Biochemist: The target is the catalase immune-responsive domain-containing protein from Dielma fastidiosa: MSEEKRRILIDNTARNIEPVTKNIKYRHAAHCYLADQEYGMRFSEAANLDFEKVKTLAQLTNNELNQATMNPDM

The starting nanobody, numbered sequentially like the target, is: QVQLQESGGGLVQAGGSLRLSCAASGNPSSLAELGWYRQAPGKEREFVAAINRGRTTAYADSVKGRFTISRDNAKNTVYLQMNSLKPEDTAVYYCASIVFDYWGQGTQVTVSS

The two are predicted to dock like this:
Amino acid sequence: MSEEKRRILIDNTARNIEPVTKNIKYRHAAHCYLADQEYGMRFSEAANLDFEKVKTLAQLTNNELNQATMNPDM
Amino acid sequence: QVQLQESGGGLVQAGGSLRLSCAASGNPSSLAELGWYRQAPGKEREFVAAINRGRTTAYADSVKGRFTISRDNAKNTVYLQMNSLKPEDTAVYYCASIVFDYWGQGTQVTVSS
Repeated sequence: MSEEKRRILIDNTARNIEPVTKNIKYRHAAHCYLADQEYGMRFSEAANLDFEKVKTLAQLTNNELNQATMNPDM
Repeated sequence: QVQLQESGGGLVQAGGSLRLSCAASGNPSSLAELGWYRQAPGKEREFVAAINRGRTTAYADSVKGRFTISRDNAKNTVYLQMNSLKPEDTAVYYCASIVFDYWGQGTQVTVSS
């Protein structure tokens, strides 16, 4: 994905989820971060989120996914 | 609204242990992801540990192996067990809702050398 296309996607996504609750914005940002760390960082800035909290949520989400793939019945 | 109330801070010698508690109340969706952050004098607030409702955890590298976060969902209480404490762990520890702007008042932890 080109930088210009990435910027357009970030700006459009941030605009499209206004006036979304902070919960939804943070969860979206965390998933963006897991997909591409730079994209997650730039979305967090565009949506005016606390990036340290975004990274925390991303880490929790990633750890939960790893547990589910290793022990799906647990 | 969400209320977060920390307790268990204090003065402890290096190598010692301390257990922090965070009593949480309010909207269940705001309490799904809870965590601890800390701020030492002259430094920015930093992440320590977090836990979700399913008890999946995350830790800062500086505390892995020494600190353990846990929660009791029936009591809406989150705990931070801090072992092998070092002077550099000295800070005000804040309980926080991860995806919202809710913070506790903080509890002081002081580790003497």

Structural biologist: Nothing here is measured, so every structure and every change in binding is a computed prediction.

Biochemist: What does Ala58His do in the binder's CDR2?

Structural biologist: Ala58 rests against Gln59 and Leu60 on a target helix. The variant ranks about the same, so the starting design remains the current lead. Histidine touches the same two residues, apparently fitting without adding anything.

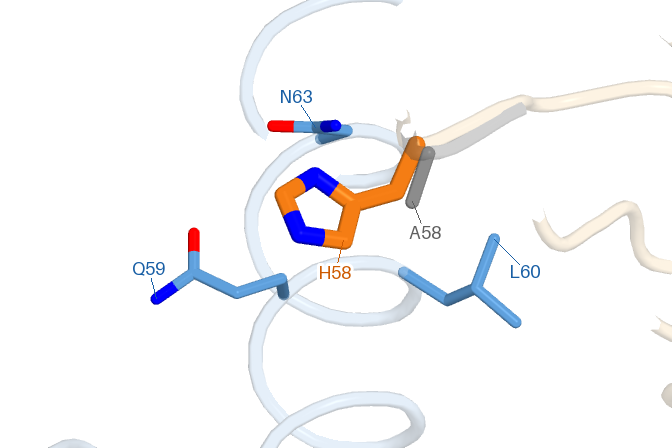
Ala58His near target Gln59, Leu60 and Asn63, with the old side chain gray, the new one orange and the target's residues blue. The close-ups each come from a single predicted structure, whose polar contacts are dashed; some don't hold up in repeat predictions, and the text doesn't count them.

Biochemist: And Val99Trp, in CDR3?

Structural biologist: Val99 nestles among the target's Asn23, Tyr26 and Leu57. With tryptophan, the binder is predicted to bind more weakly, and the swap is dropped. No reliable pose emerges, so crowding by the large ring is only a guess.

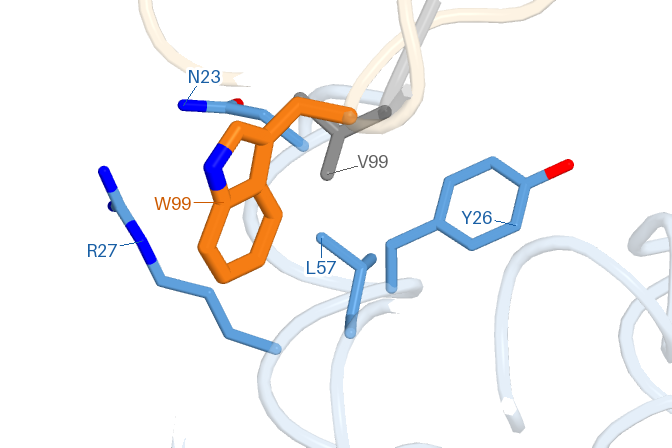
Val99Trp with target Asn23, Tyr26, Arg27 and Leu57.

Biochemist: What about Tyr59Ser in CDR2?

Structural biologist: The binder's Tyr59 makes a backbone hydrogen bond with the target's Gln59. The ranking is essentially unchanged, and tyrosine stays. Serine keeps that bond, which suggests the ring contributes little.

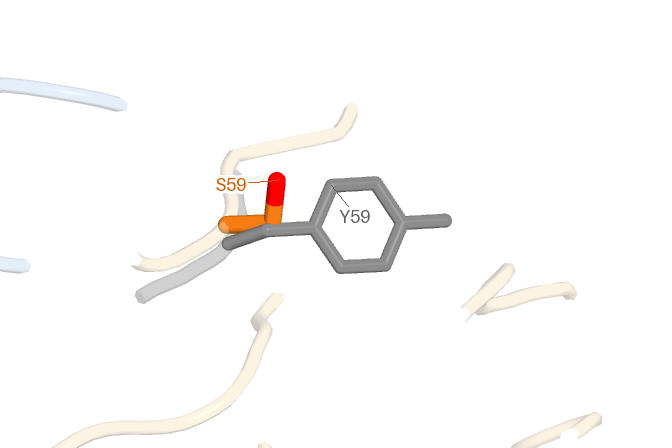
Tyr59Ser, with no target residue close enough to be drawn.

Biochemist: Suppose Thr56Val in CDR2 comes together with Phe100Tyr in CDR3.

Structural biologist: The binder's Thr56 lies against target Asn63 and Glu64 and hydrogen-bonds to Gln67. Phe100 touches target Asn23 and has a backbone hydrogen bond with Lys53. The pair ranks higher and becomes the current lead. Valine keeps the packing but loses the Gln67 bond, while tyrosine keeps both contacts and adds a hydrogen bond to Asn23. Either the more hydrophobic valine or the new hydroxyl could be responsible.

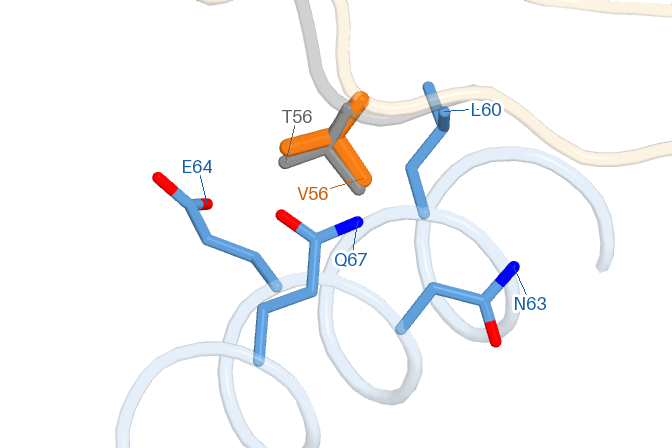
Thr56Val with target Leu60, Asn63, Glu64 and Gln67.

Biochemist: How does Ala50Tyr fare on that background?

Structural biologist: Ala50, in CDR2, sits against the target's Leu60. This variant ranks far lower and is discarded. It has no dependable pose, but a plausible reading is that a space suited to a methyl group cannot take an aromatic ring.

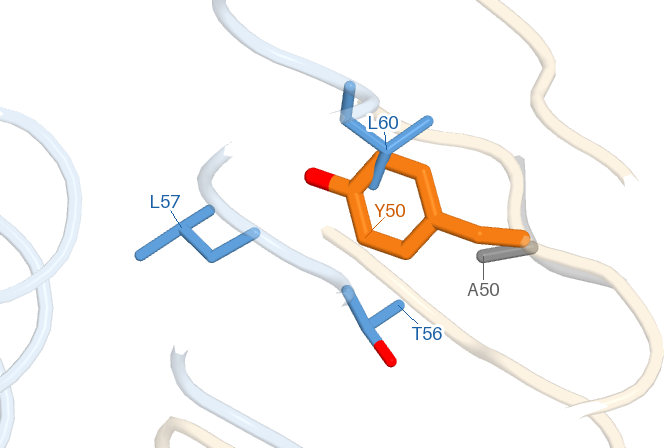
Ala50Tyr laid onto the earlier design's pose, with target Thr56, Leu57 and Leu60.

Biochemist: What happens with Val99Leu?

Structural biologist: Valine there touches target Asn23, Tyr26 and Leu57. Predicted binding is weaker with leucine, so valine stays. Leucine keeps all three neighbors and also reaches Arg27, yet the extra contact doesn't pay. As with tryptophan, added bulk may keep the loop from settling against the target.

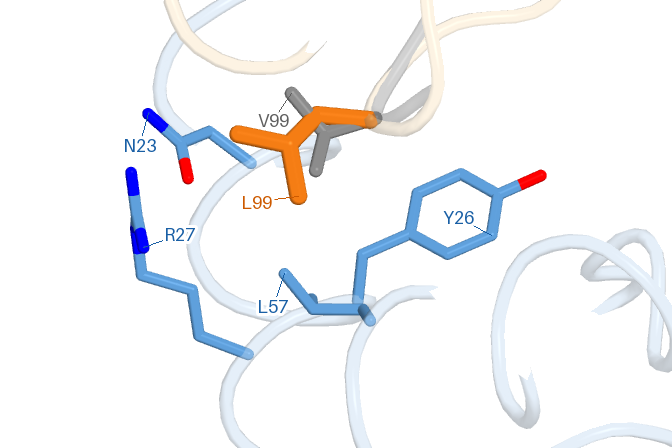
Val99Leu with target Asn23, Tyr26, Arg27 and Leu57.

Biochemist: And Glu33Arg in CDR1, combined with Tyr59Ser?

Structural biologist: Glu33 forms a salt bridge with target Arg27 and leans on Leu57 and Leu60, while Tyr59 has its backbone bond with target Gln59. The combination ranks lower, and neither swap is kept. Arg33 retains the packing and finds a salt bridge with target Glu64, but puts a positive charge beside Arg27. Ser59 keeps the backbone bond and was neutral alone, so the charge reversal is the likely cause.

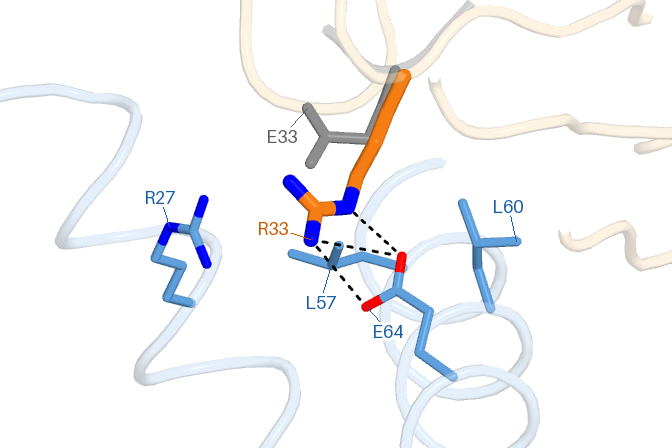
Glu33Arg with target Arg27, Leu57, Leu60 and Glu64.

Biochemist: What about Ile98Tyr with Tyr102Asp, both in CDR3?

Structural biologist: Ile98 lies across the target's Lys53, Thr56 and Leu57, and Tyr102 only grazes Lys53. The variant is predicted to bind more weakly and is set aside. Asp102 makes a backbone hydrogen bond with Lys53, and the binder's Tyr37 gains a bond to the backbone of target Glu52. However, both Tyr98 and Val99 lose touch with Leu57. That lost hydrophobic packing may outweigh the new bonds, though the two swaps can't be separated.

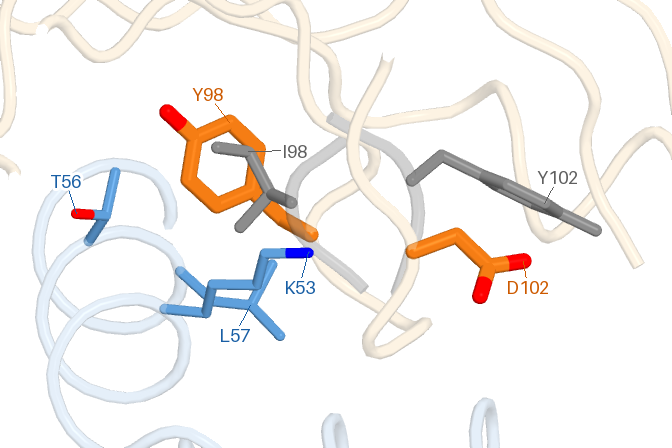
Ile98Tyr and Tyr102Asp with target Lys53, Thr56 and Leu57.

Biochemist: How do Ile51Val and Thr57Arg do together in CDR2?

Structural biologist: Ile51 just brushes target Leu60, and Thr57 has a backbone hydrogen bond with target Asn63. Together the swaps rank much lower, so the current lead stands. With no trustworthy pose, contacts can't explain the drop or assign it to either swap.

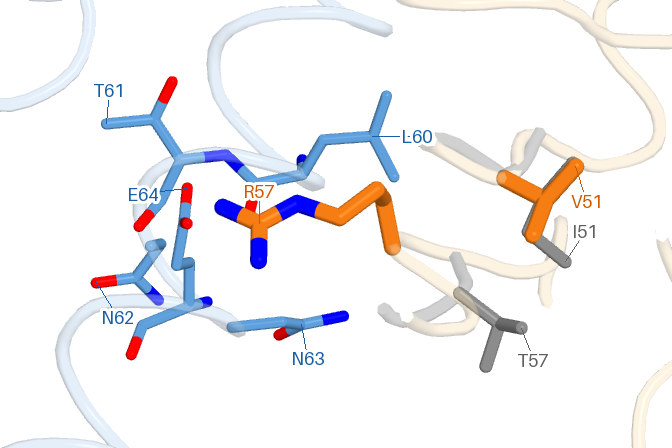
Thr57Arg and Ile51Val laid onto the earlier design's pose, with target Leu60, Thr61, Asn62, Asn63 and Glu64.

Biochemist: What does Ala58Leu do?

Structural biologist: Alanine still rests on target Gln59 and Leu60. With leucine the binder is predicted to bind more tightly, and this becomes the current lead. Leu58 packs against target Thr56 and Gln59, while the binder's Asn52 takes over from Ala50 in touching Leu60. Since histidine made no difference, the gain probably reflects how an aliphatic side chain fits along this helix more than size alone.

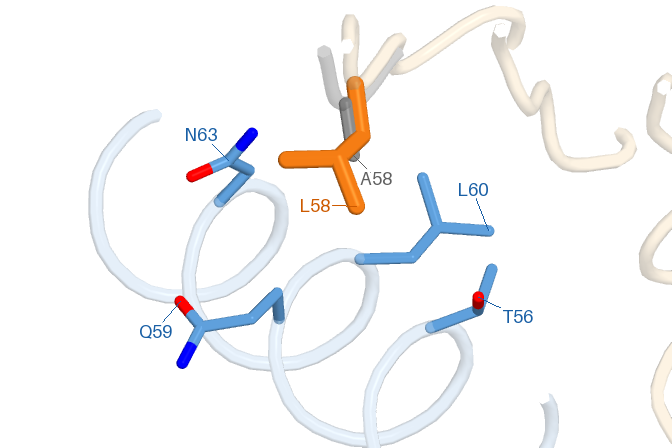
Ala58Leu with target Thr56, Gln59, Leu60 and Asn63.

Biochemist: Then what about Asn52Val, also in CDR2?

Structural biologist: Asn52 now lies against the target's Leu60. The variant ranks far lower, and asparagine stays. Valine might seem a natural partner for leucine, but no convincing pose is found. Perhaps the loop needs asparagine's polar group or tolerates valine's branching poorly.

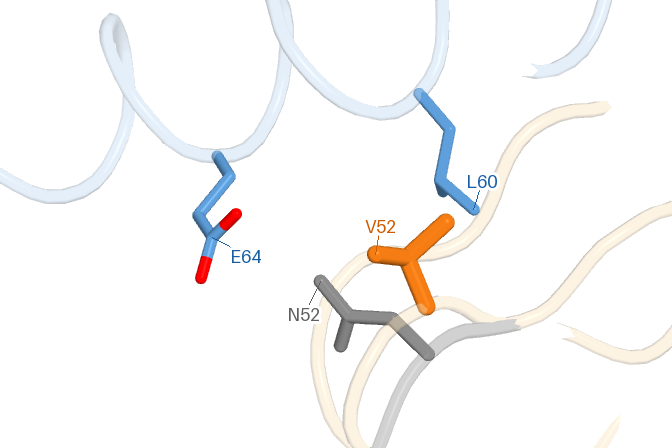
Asn52Val laid onto the earlier design's pose, with target Leu60 and Glu64.

Biochemist: And Val99Phe?

Structural biologist: In the current lead, Val99 contacts target Asn23, Tyr26, Arg27 and Leu57. Phenylalanine is predicted to bind much more weakly and is rejected. Its placement is too uncertain to read contacts from, but it is another side chain larger than valine that does worse, which points to limited room.

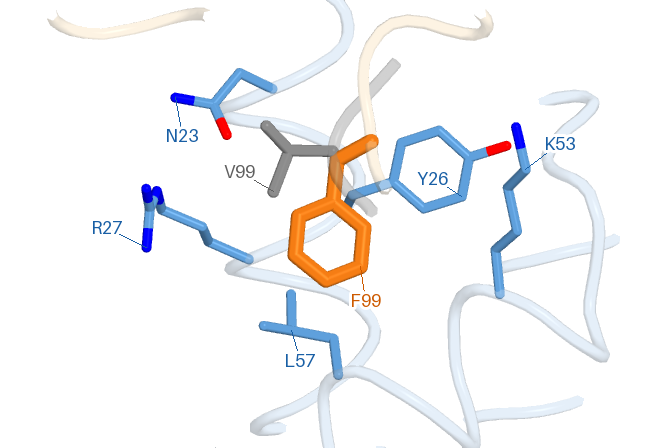
Val99Phe with target Asn23, Tyr26, Arg27, Lys53 and Leu57.

Biochemist: What comes of Val56Asn?

Structural biologist: The binder's Val56 sits against target Asn63 and Glu64. The ranking falls sharply, so valine is retained. Asparagine keeps Glu64 and hydrogen-bonds to Gln67, but loses the packing against Asn63. The binder's Asn52 and Tyr100 also gain hydrogen bonds, to target Glu64 and Asn23 respectively. Such bonds compete with water and may be worth less than the close fit of a compact, branched side chain.

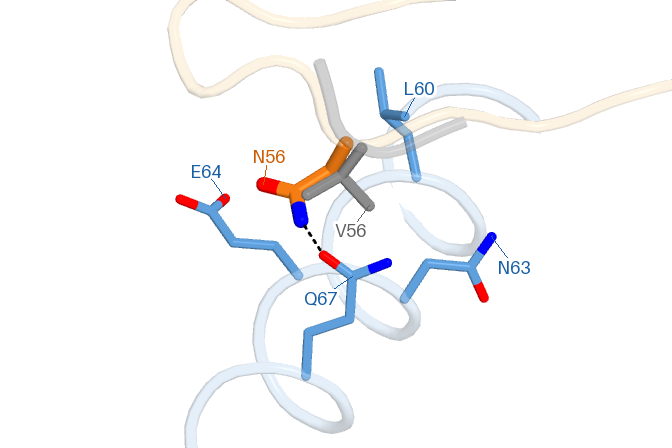
Val56Asn with target Leu60, Asn63, Glu64 and Gln67.

Biochemist: How about Val99Gly?

Structural biologist: That removes the side chain touching target Asn23, Tyr26, Arg27 and Leu57. The variant ranks higher and is the new current lead. Gly99 makes a backbone hydrogen bond with Asn23, and the binder's Asp101 now packs against target Lys22, although Ile98 loses contact with Lys53. Glycine's small size and flexibility probably let the main chain approach the helix, consistent with the losses from bulkier residues.

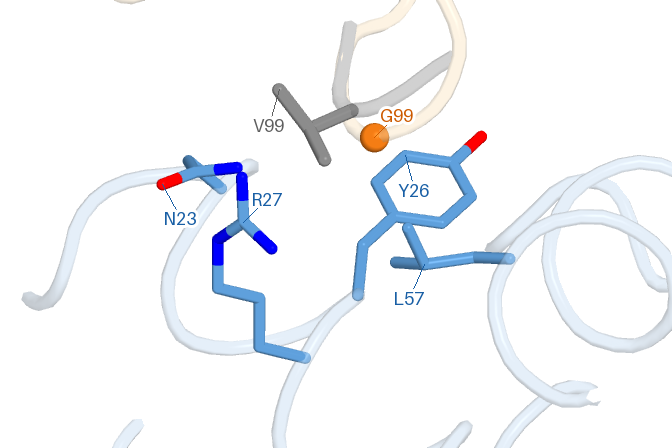
Val99Gly with target Asn23, Tyr26, Arg27 and Leu57.

Biochemist: What does Ile98Thr do next to that glycine?

Structural biologist: Ile98 covers the target's Thr56 and Leu57. Predicted binding is far weaker, and the swap goes no further. There is no reliable pose to inspect, but threonine is shorter and more polar, so it probably covers that hydrophobic patch poorly.

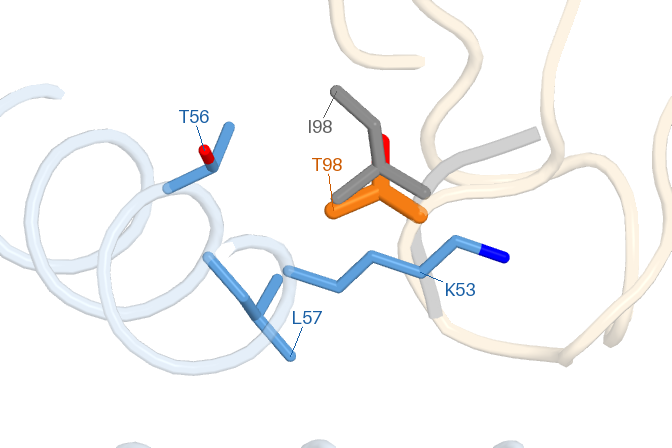
Ile98Thr with target Lys53, Thr56 and Leu57.

Biochemist: And Ser29Phe in CDR1 together with Gly99Leu?

Structural biologist: Ser29 has no consistent contact with the target, and Gly99 has its backbone bond with Asn23. This pair ranks far lower and is dropped. Phe29 makes no lasting contact either, while Leu99 trades the backbone bond for packing against Asn23, Tyr26 and Leu57. The binder's Asp101 gains a salt bridge with target Lys53 but stops packing against Lys22, and Tyr102 loses a backbone bond with Lys53. Leucine is the likelier cause, given its earlier result, though Phe29 may contribute.

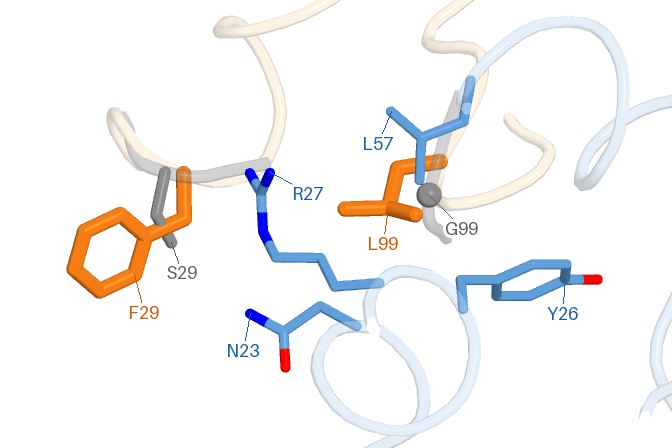
Gly99Leu and Ser29Phe, with target Asn23, Tyr26, Arg27 and Leu57.

Biochemist: What about Thr57Val?

Structural biologist: The binder's Thr57 holds target Asn63 through a backbone hydrogen bond. The variant ranks level with the current lead, so threonine stays. The similarly shaped valine preserves the bond, suggesting that the hydroxyl is dispensable. A salt bridge appears between framework Arg45 and target Asp50, with no evident net benefit.

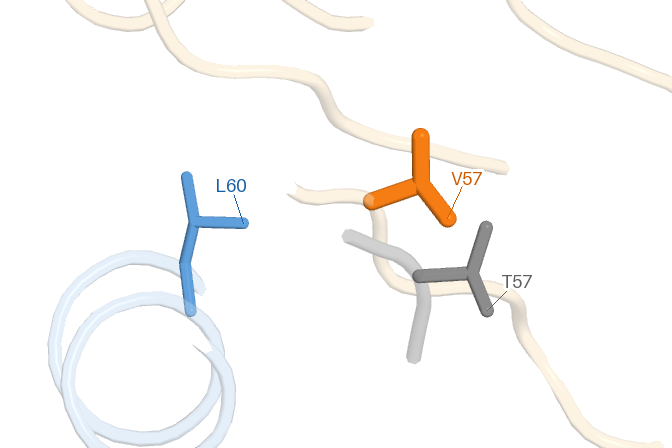
Thr57Val with target Leu60.

Biochemist: How does Ile98Lys fare?

Structural biologist: Isoleucine is still lying on target Thr56 and Leu57. With lysine, the binder is predicted to bind much more weakly, so isoleucine remains. The pose is unresolved, but a positive charge on a hydrophobic patch near target Lys53 is plausibly costly. Like the tyrosine and threonine variants, it suggests this site prefers a nonpolar aliphatic residue.

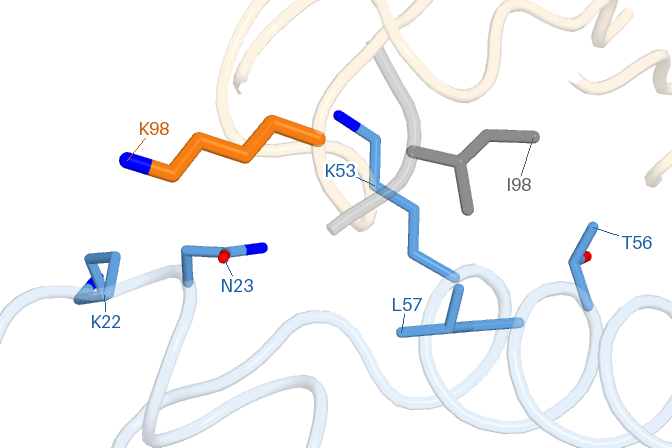
Ile98Lys laid onto the earlier design's pose, with target Lys22, Asn23, Lys53, Thr56 and Leu57.

Biochemist: And Tyr102Arg?

Structural biologist: Tyr102 has a backbone hydrogen bond with target Lys53. The variant ranks lower and isn't kept. Arginine preserves that bond, Ile98 regains Lys53, and Tyr100 shifts its packing from target Asn23 to Lys22. These contacts don't clearly explain the loss. Positive charge near Lys53 may hurt, but the variant with aspartate here also ranked lower, albeit alongside another swap.

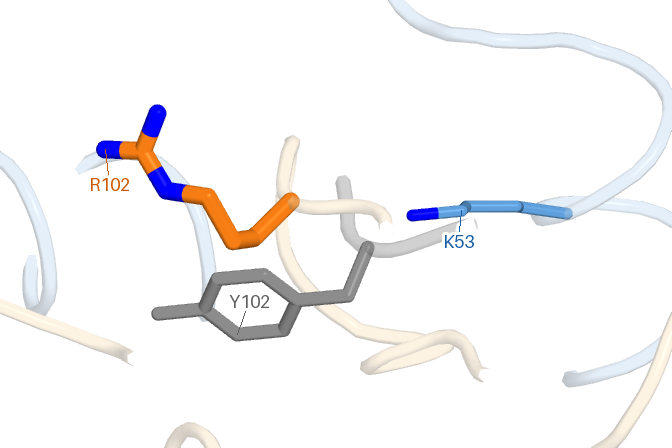
Tyr102Arg with target Lys53.

Biochemist: Which design comes out best overall?

Structural biologist: The one carrying Thr56Val, Ala58Leu, Val99Gly and Phe100Tyr. It ranks far higher than the start, with moderate confidence in its predicted interface. Its sequence is: QVQLQESGGGLVQAGGSLRLSCAASGNPSSLAELGWYRQAPGKEREFVAAINRGRVTLYADSVKGRFTISRDNAKNTVYLQMNSLKPEDTAVYYCASIGYDYWGQGTQVTVSS

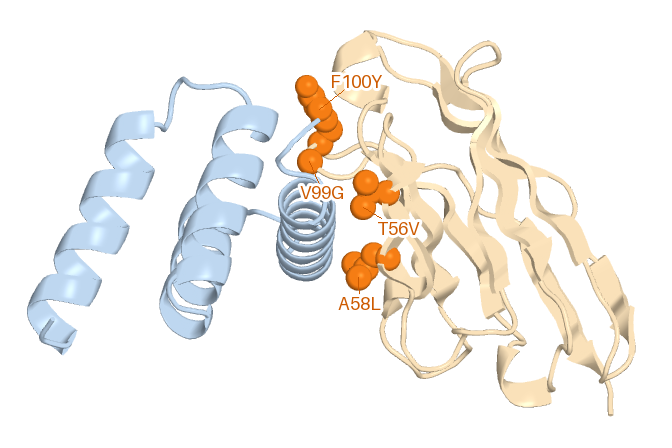
The whole final complex, with the target pale blue, the binder pale orange and the side chains that differ from the start as orange spheres.

Biochemist: So what does this target want from a binder?

Structural biologist: The predictions favor compact hydrophobic side chains along its helical surface: the binder's Ile98 over target Thr56 and Leu57, Leu58 against Thr56 and Gln59, and Val56 against Asn63 and Glu64. Near target Leu60, they favor keeping Asn52 and a small residue at binder position 50. At position 99 they favor glycine, whose backbone bonds to target Asn23, alongside an aromatic residue at 100.

Acidic binder residues meet the target's positive charges, Glu33 pairing with Arg27 and Asp101 with Lys22. Backbone hydrogen bonds tie Ser97, Tyr100 and Tyr102 to target Lys53, and Thr57 to Asn63. Framework Tyr37 and Phe47 contact target Thr56, and Trp103 rests on Lys53, though none of those framework residues is varied here.

The predictions disfavor bulk at binder positions 50 and 99, polar or charged replacements at 98, asparagine at 56, valine at 52, and arginine at 102 or facing target Arg27. Extra contacts and hydrogen bonds alone are a poor guide, since several variants gain them and still rank lower.